Researcher: A tyrosine on one of the target's helices meets several residues of our nanobody's CDR3 loop. The target is a DUF732 domain-containing protein from Geodermatophilus sabuli, possibly just one domain of it.

Target sequence: MPIPAPGQTEAEARDEAYLRILAQRPNLSTDATRLFDLADVTCRGFVTGGTGEDVAADLLDRGLSGADASFVAALATYAYCPLFFEDVVYL

Starting nanobody: QVQLQESGGGLVQAGGSLRLSCAASGSRLSIPAMGWYRQAPGKEREFVAGIDSDGSTIYADSVKGRFTISRDNDTVYLQMNSLKPEDTAVYYCAAGVILNYETGRGKRYWGQGTQVTVSS

Backbone model:
Amino acid sequence: MPIPAPGQTEAEARDEAYLRILAQRPNLSTDATRLFDLADVTCRGFVTGGTGEDVAADLLDRGLSGADASFVAALATYAYCPLFFEDVVYL
Amino acid sequence: QVQLQESGGGLVQAGGSLRLSCAASGSRLSIPAMGWYRQAPGKEREFVAGIDSDGSTIYADSVKGRFTISRDNDTVYLQMNSLKPEDTAVYYCAAGVILNYETGRGKRYWGQGTQVTVSS
């Protein structure tokens, strides 16, 4: 539950928290466009009927380690598609 | 503990419309995401539509352009137009509650389901 700063929207606070938390992982890209693309891949995977295993595999195919794939999937669902949070598998 | 109360299901002829409603109660915090799933006989439950607290929507490809999800606080609605026999299913309301971002605690709640039957 990121709380927006004065003048910040809820969406902006969510995006800032997503990037800030992922920046703590040394082997992930620091490019925001790439990191948001990973969230879109995760959420679109579930929306189209994919399993947690399908989403994990797609993130691995994009070059993430198993640990980073799990972390990104959990955070992305948490931030952007919470209906799917319980479908994430952990590698 | 979140409780979800669905209504609005029923029998309708193909091409017709129905509007589903789901009211959430028992949450001390506003619910970050609400949505609808459906399950046809002999099939797995599938995602239909979702809406977050800022009004952003997501739809399964099979319903885009025909279904519209909307939200008023912790009540979610699904307007279903141009209904087809393949839309026949039990429709379940769902709520995704985030308890703590820092510890990753969250939970998904389900309604009891409401039957939608689309006849030829």
């Amino acid at each position: 539950m990121p709380i927006p700063a004065p003048g910040q929207t809820e969406a902006e606070a969510r995006d800032e928290a997503y990037l800030r938390i992922l920046a703590q992982r040394p082997n992930l890209s620091t490019d925001a466009t790439r990191l948001f693309d990973l969230a879109d891949v995760t959420c679109r995977g579930f929306v189209t009927g994919g399993t947690g295993e399908d989403v994990a595999a797609d993130l691995l195919d994009r070059g993430l380690s198993g640990a980073d794939a799990s972390f990104v999937a959990a955070l992305a669902t948490y931030a952007y598609c919470p209906l799917f949070f319980e479908d994430v598998v952990y590698l | 503990q979140v409780q979800l109360q669905e209504s609005g299901g029923g029998l309708v002829q193909a091409g017709g419309s129905l509007r589903l409603s789901c009211a959430a109660s028992g949450s001390r915090l506003s619910i970050p995401a609400m949505g609808w799933y459906r399950q046809a006989p002999g099939k797995e439950r599938e995602f239909v539509a979702g809406i977050d607290s800022d009004g952003s929507t997501i739809y399964a490809d099979s319903v885009k352009g025909r279904f519209t999800i909307s939200r008023d606080n912790d009540t979610v609605y699904l307007q279903m137009n141009s209904l087809k026999p393949e839309d026949t299913a039990v429709y379940y309301c769902a709520a995704g509650v985030i308890l703590n971002y820092e510890t990753g605690r969250g939970k998904r709640y389900w309604g009891q389901g409401t039957q939608v039957t689309v006849s030829s």

Modeller: That is Tyr78, numbering sequentially along each chain rather than by an antibody scheme. Nearby, the target's Pro82 and Leu83 form a nonpolar patch, while Glu10, Arg14 and Asp87 offer charges. Every structure and binding effect here is predicted by computation, not measured. Each step edits the binder and is compared with the reference, the best design so far.

Researcher: Take Gly96 to Ala, in CDR3. The glycine only grazes the target's Pro82 and Leu83.

Modeller: The predicted effect is strongly positive, and this becomes the reference. Ala96 rests against both residues, so its methyl group probably fills a gap over the nonpolar patch. Elsewhere, binder Glu102 gains a salt bridge to target Arg20, while binder Asp61 loses one to target Arg44.

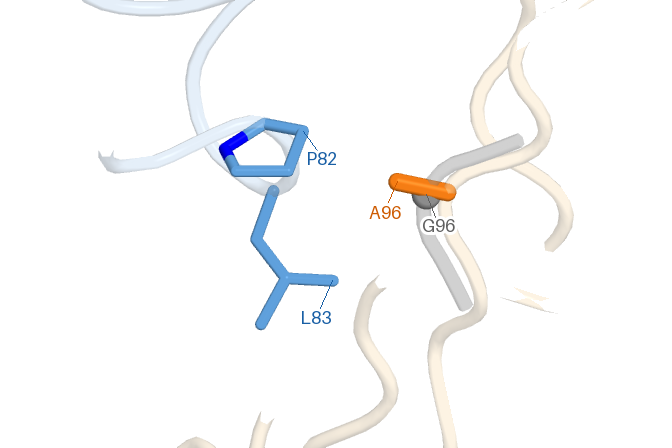
Gly96 to Ala beside Pro82 and Leu83, with the old side chain gray, the new one orange and target residues blue. The close-ups each come from a single predicted structure, whose polar contacts are dashed; only those that persist from model to model count as bonds in the text.

Researcher: What about Gly104 to Pro, also in CDR3? That glycine brushes the target's Tyr78 and Phe85.

Modeller: Here the predicted effect is neutral, so the reference stays. The proline lies against target Leu75 and Tyr78, but the extra contact brings no evident gain.

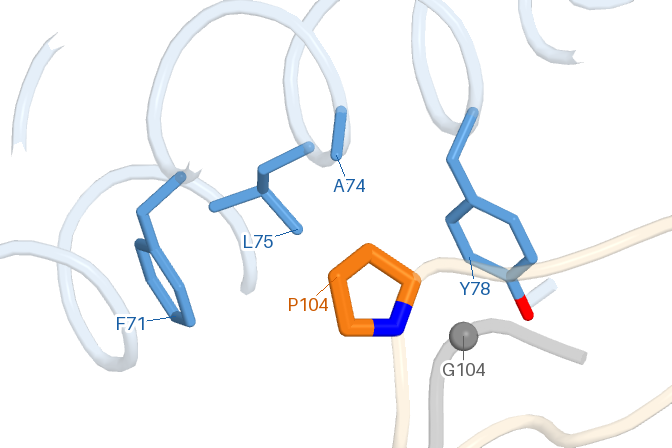
Gly104 to Pro, with target Phe71, Ala74, Leu75 and Tyr78.

Researcher: Suppose Gly104 to Pro comes with Tyr101 to Arg and Arg105 to Ser. Tyr101 contacts the target's Met1, Pro2, Ala17, Tyr78 and Ala79, and both it and Arg105 hydrogen-bond to Tyr78 through their backbones.

Modeller: That has a large negative predicted effect. No reliable binding arrangement emerges, leaving no contacts to interpret. Three changes so close together may disturb how CDR3 meets Tyr78.

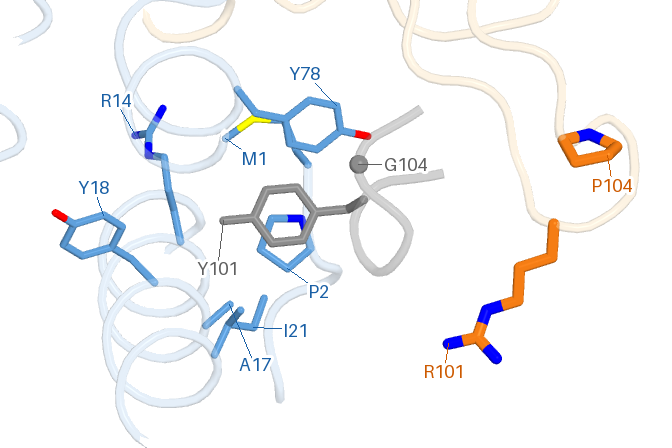
Tyr101 to Arg and Gly104 to Pro, overlaid on the earlier design's pose near target Met1, Pro2 and Tyr78.

Researcher: In CDR2, consider Gly50 to Asp, Ser53 to Asp and Asp54 to Ser. Gly50 skims target Leu83 and Ser53 skims Glu10. Asp54 sits near Glu10 too, and forms a salt bridge with target Arg14.

Modeller: The predicted effect is negative. Asp50 brings a charge against nonpolar Leu83, Asp53 faces the like-charged Glu10, and Ser54 holds no lasting contact. Any of these could be costly, and their shares cannot be separated.

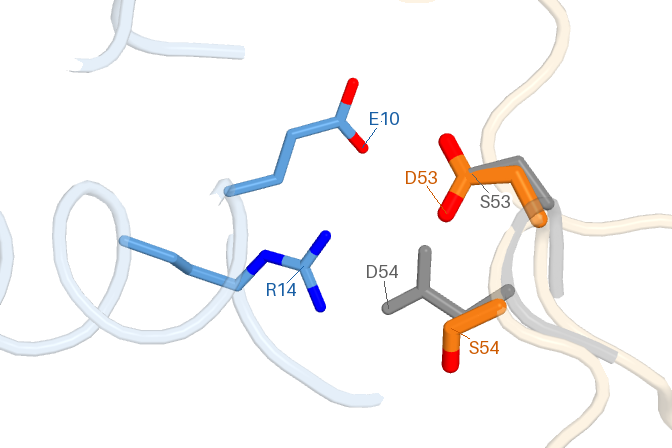
Ser53 to Asp and Asp54 to Ser, with target Glu10 and Arg14.

Researcher: How do Glu102 to Trp and Gly106 to Phe fare in CDR3? Glu102 pairs with target Arg20, and Gly106 lightly touches Tyr78, Phe85 and Glu86.

Modeller: They come out neutral in predicted effect. Phe106 nestles against target Tyr78, Pro82 and Phe85, but Trp102 finds no stable partner. Binder Tyr37 also loses its hydrogen bond to Leu83's backbone, and Ile98 and Tyr101 lose some packing. Gains and losses may cancel.

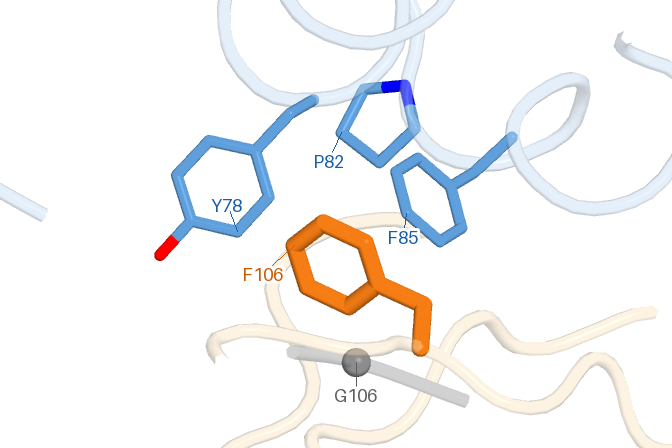
Gly106 to Phe, with target Tyr78, Pro82 and Phe85.

Researcher: And Gly35 to Asp, in CDR1? The glycine is just within reach of target Leu83.

Modeller: The predicted effect is sharply negative, with no dependable model of the complex. There is probably little room beside Leu83, and burying a carboxylate there would add to the cost.

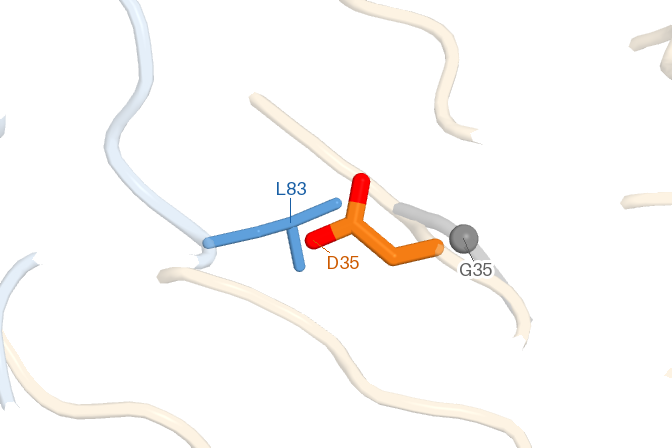
Gly35 to Asp, overlaid on the earlier design's pose beside target Leu83.

Researcher: Now Tyr59 to Ala in CDR2, with Asn100 to Ser and Glu102 to Arg in CDR3. Tyr59 grazes target Val47, Asn100's backbone hydrogen-bonds to Tyr78, and Glu102 has its bridge to Arg20.

Modeller: Together they have a negative predicted effect. Ala59 still grazes Val47, Ser100 loses the hydrogen bond, and Arg102 has no steady partner, perhaps repelled by Arg20. Binder Tyr101 also slips off Pro2 and Tyr78, suggesting a looser CDR3, though no single edit can be blamed.

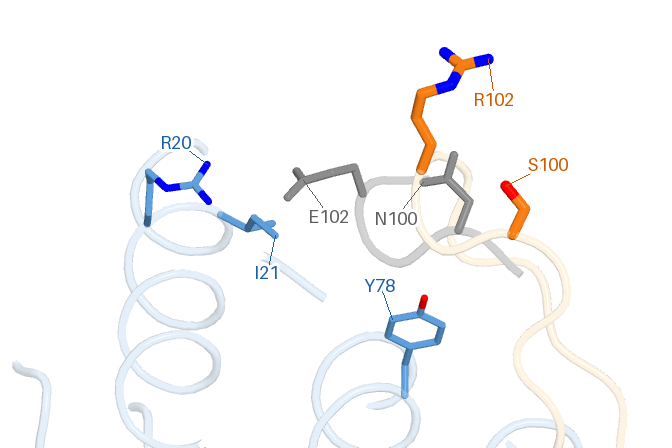
Glu102 to Arg and Asn100 to Ser, with target Arg20, Ile21 and Tyr78.

Researcher: What does Tyr101 to Arg do alone? That replaces the ring lying among the target's Met1, Pro2, Ala17, Tyr78 and Ala79.

Modeller: Its predicted effect is neutral. Arg101 hydrogen-bonds to Met1's backbone and leans on target Ile3, and binder Pro32 reaches Pro82. These may offset the lost ring contacts and the Glu102 salt bridge, which also goes. The earlier triple edit's result therefore seems to stem from Arg105 to Ser or from the combination.

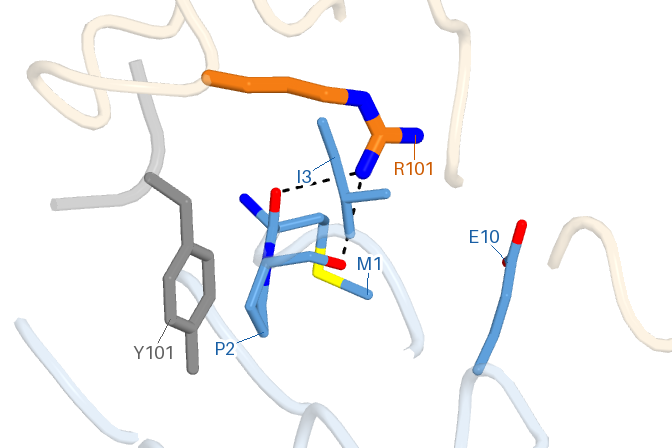
Tyr101 to Arg, with the old binder overlaid on the new pose near target Met1, Pro2, Ile3 and Glu10.

Researcher: Consider Ile98 to Trp with Tyr101 to Ile. Ile98, in CDR3, sits against target Tyr78, and Tyr101 has the same broad contacts as before.

Modeller: Again the predicted effect is neither positive nor negative. Trp98 spans target Met1 and Tyr78, while Ile101 keeps only Met1. The Glu102 bridge disappears, as does binder Arg108's packing against Glu86. The larger ring at 98 may compensate.

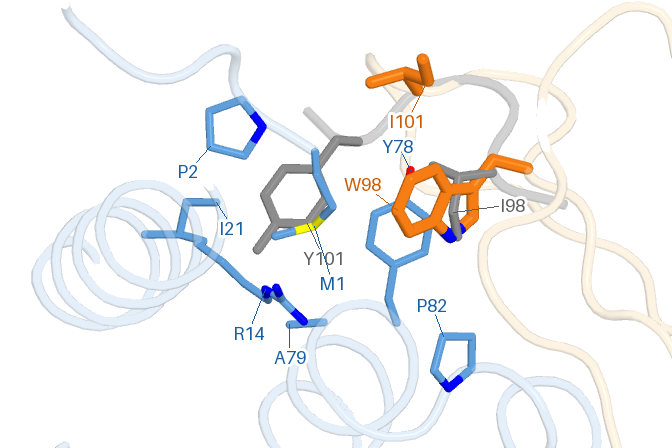
Tyr101 to Ile and Ile98 to Trp, with target residues including Met1, Pro2 and Tyr78.

Researcher: What of Ser53 to Asn, where the serine has only marginal contact with target Glu10?

Modeller: The predicted effect is negligible. Asn53 is just as marginal, so one small, uncharged polar group seems to serve as well as another.

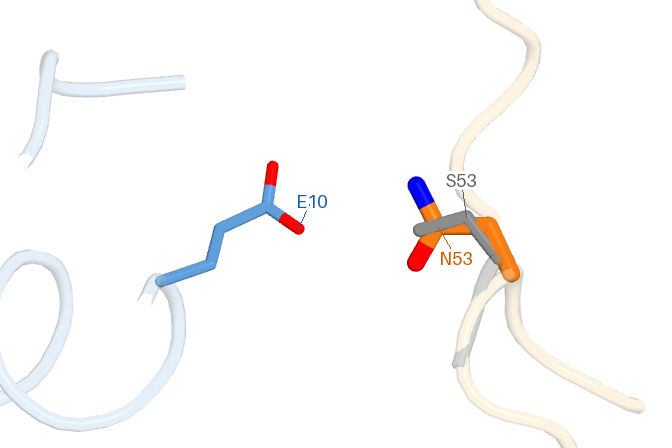
Ser53 to Asn beside target Glu10.

Researcher: Take Gly35 to Glu, Ser53 to Asp and Ile98 to Val. The original residues adjoin target Leu83, Glu10 and Tyr78, respectively.

Modeller: A strongly negative effect is predicted, and the binder has no trustworthy placement. Glu35 is a natural suspect given the aspartate result there, but repulsion at 53 or reduced packing at 98 could contribute.

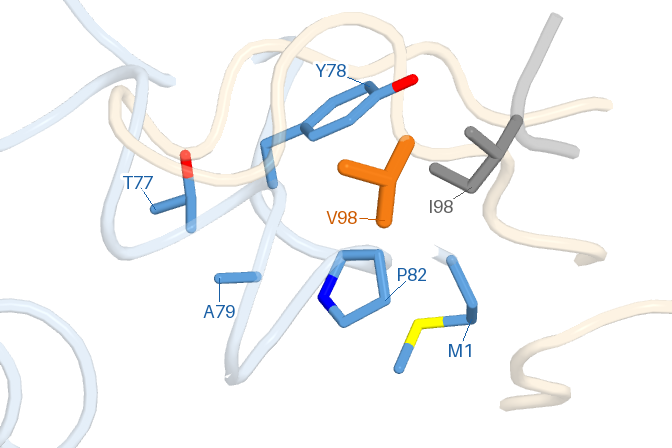
Ile98 to Val, overlaid on the earlier design's pose near target Met1, Tyr78 and Pro82.

Researcher: And Gly35 to Ile with Ser53 to Lys, replacing the same light contacts with target Leu83 and Glu10?

Modeller: The predicted effect is heavily negative, again without a credible complex. Isoleucine is uncharged, so crowding fits all the variants at 35 better than charge alone does. Still, only aspartate appears by itself, and Lys53 may play a part here.

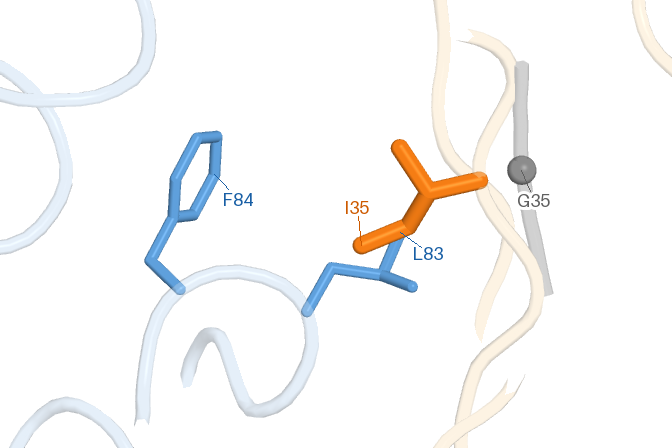
Gly35 to Ile, overlaid on the earlier design's pose beside target Leu83 and Phe84.

Researcher: In CDR1, what about Pro32 to Tyr and Ala33 to Phe? Pro32 touches target Met1, and Ala33 lies against Pro82 and Leu83.

Modeller: For this pair the predicted effect is large and negative. The binder's position becomes uncertain, possibly because two aromatic rings overfill a space suited to compact residues.

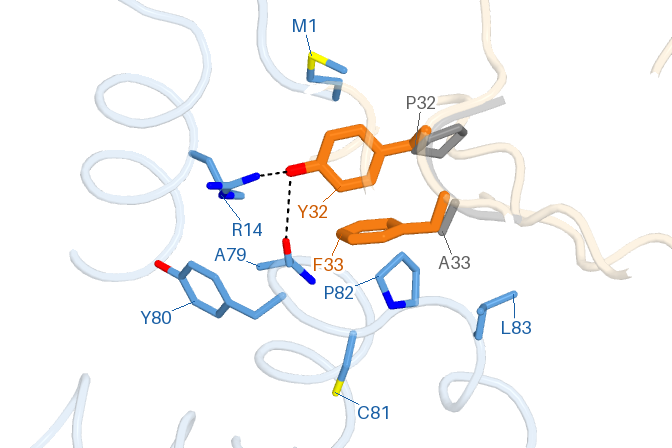
Pro32 to Tyr and Ala33 to Phe, overlaid on the earlier design's pose near target Met1, Pro82 and Leu83.

Researcher: Then Arg105 to Gln. The arginine's backbone hydrogen-bonds to target Tyr78.

Modeller: That is neutral in predicted effect. Gln105 only brushes Tyr78, so neither that bond nor the positive charge appears essential.

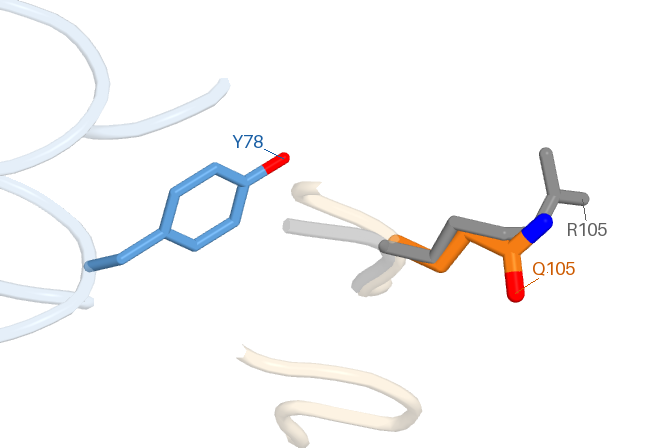
Arg105 to Gln beside target Tyr78.

Researcher: How about Tyr59 to His, at the fringe of target Val47?

Modeller: The predicted effect is essentially nil. His59 stays at the fringe, which probably explains it. Binder Tyr101 picks up target Ile21 without evident benefit, and the reference still carries only Ala96.

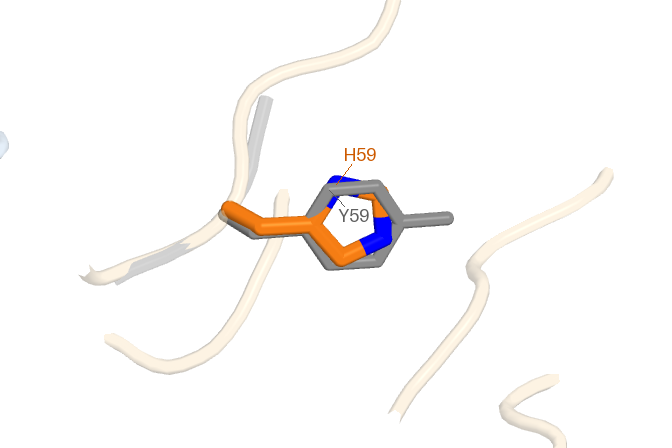
Tyr59 to His, with no target residue close enough to be drawn.

Researcher: Consider Pro32 to Asn with Asn100 to Asp. Pro32 meets target Met1, and Asn100 has the backbone hydrogen bond to Tyr78.

Modeller: The predicted effect is positive, and both edits enter the reference. Asn32 settles against target Pro82, while Asp100 keeps only slight contact with Tyr78. Those contacts do not clearly explain the gain, and neither edit can claim it alone.

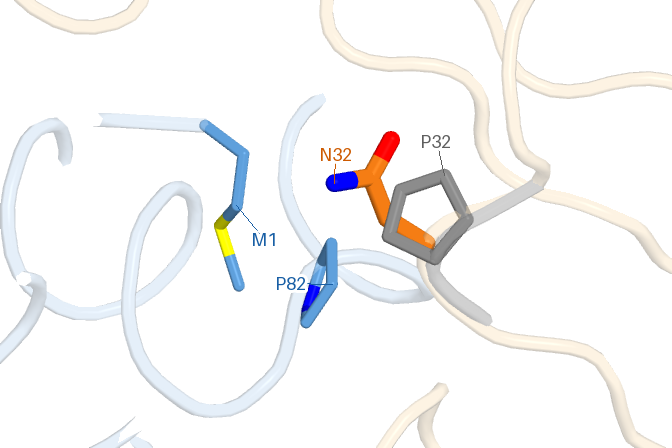
Pro32 to Asn, with target Met1 and Pro82.

Researcher: What about Asp52 to Asn and Ile58 to Trp in CDR2, plus Gly104 to Pro? Asp52 forms a salt bridge with target Arg14, Ile58 contacts Val47, and Gly104 grazes Tyr78.

Modeller: Their combined predicted effect is positive, so all three are carried forward. Trp58 covers target Cys43, Val47 and Cys81, and both it and Asn52 hydrogen-bond to Tyr80's backbone. Pro104 rests on Tyr78, which gains a hydrogen bond from binder Gly106's backbone. Broader packing and new hydrogen bonds plausibly outweigh the lost salt bridge. The proline alone was neutral on an earlier reference, which hints at the CDR2 pair without proving it.

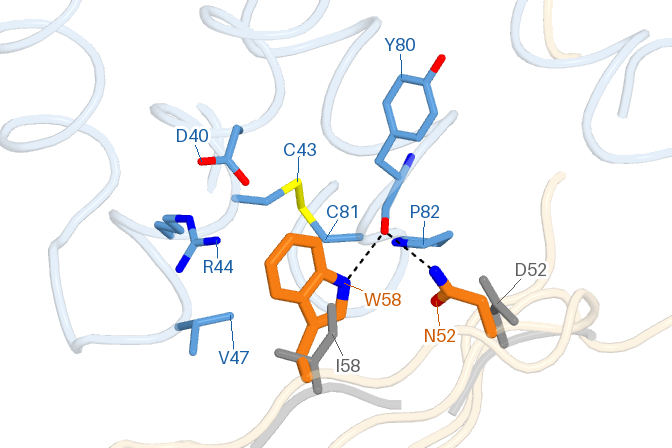
Ile58 to Trp and Asp52 to Asn, with target residues including Cys43, Val47, Tyr80 and Cys81.

Researcher: Which design is best overall?

Modeller: That one, carrying Asn32, Asn52, Trp58, Ala96, Asp100 and Pro104. Its predicted binding is far better than the starting nanobody's, and its interface is modelled with confidence.

Final nanobody: QVQLQESGGGLVQAGGSLRLSCAASGSRLSINAMGWYRQAPGKEREFVAGINSDGSTWYADSVKGRFTISRDNDTVYLQMNSLKPEDTAVYYCAAAVILDYETPRGKRYWGQGTQVTVSS

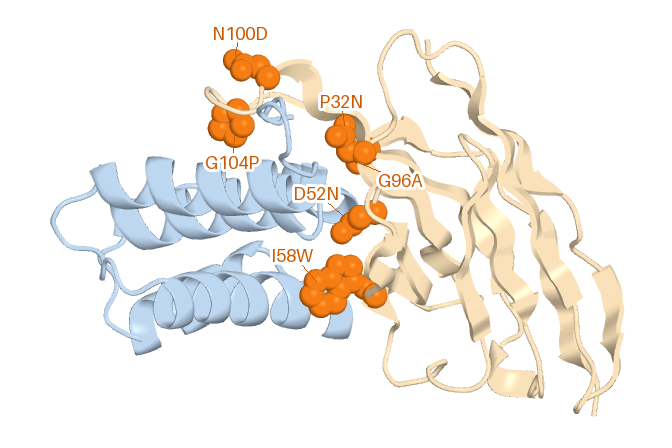
The final complex, with the target pale blue, the binder pale orange and side chains that differ from the start as orange spheres.

Researcher: So what does this target want from a binder?

Modeller: The predictions favor small nonpolar side chains over its Pro82 and Leu83: alanine at binder 96, the clearest single gain, alanine at 33, and glycine left at 35. They favor nonpolar CDR3 contacts around Tyr78, supplied by Ile98, Tyr101 and Pro104, though those positions tolerate some alternatives. Near target Val47 and Tyr80, they favor a large aromatic at 58 together with a neutral hydrogen-bond donor at 52.

The best design also keeps binder Phe47 against Val47 and Phe84, and Tyr37 bonded to Leu83's backbone. Its Asp54, Glu102 and Arg108 pair with target Arg14, Arg20 and Asp87, although the Arg20 bridge seems dispensable. The predictions argue against larger or charged side chains at 35, paired aromatics at 32 and 33, and, less firmly, acidic residues facing Leu83 from 50 or Glu10 from 53.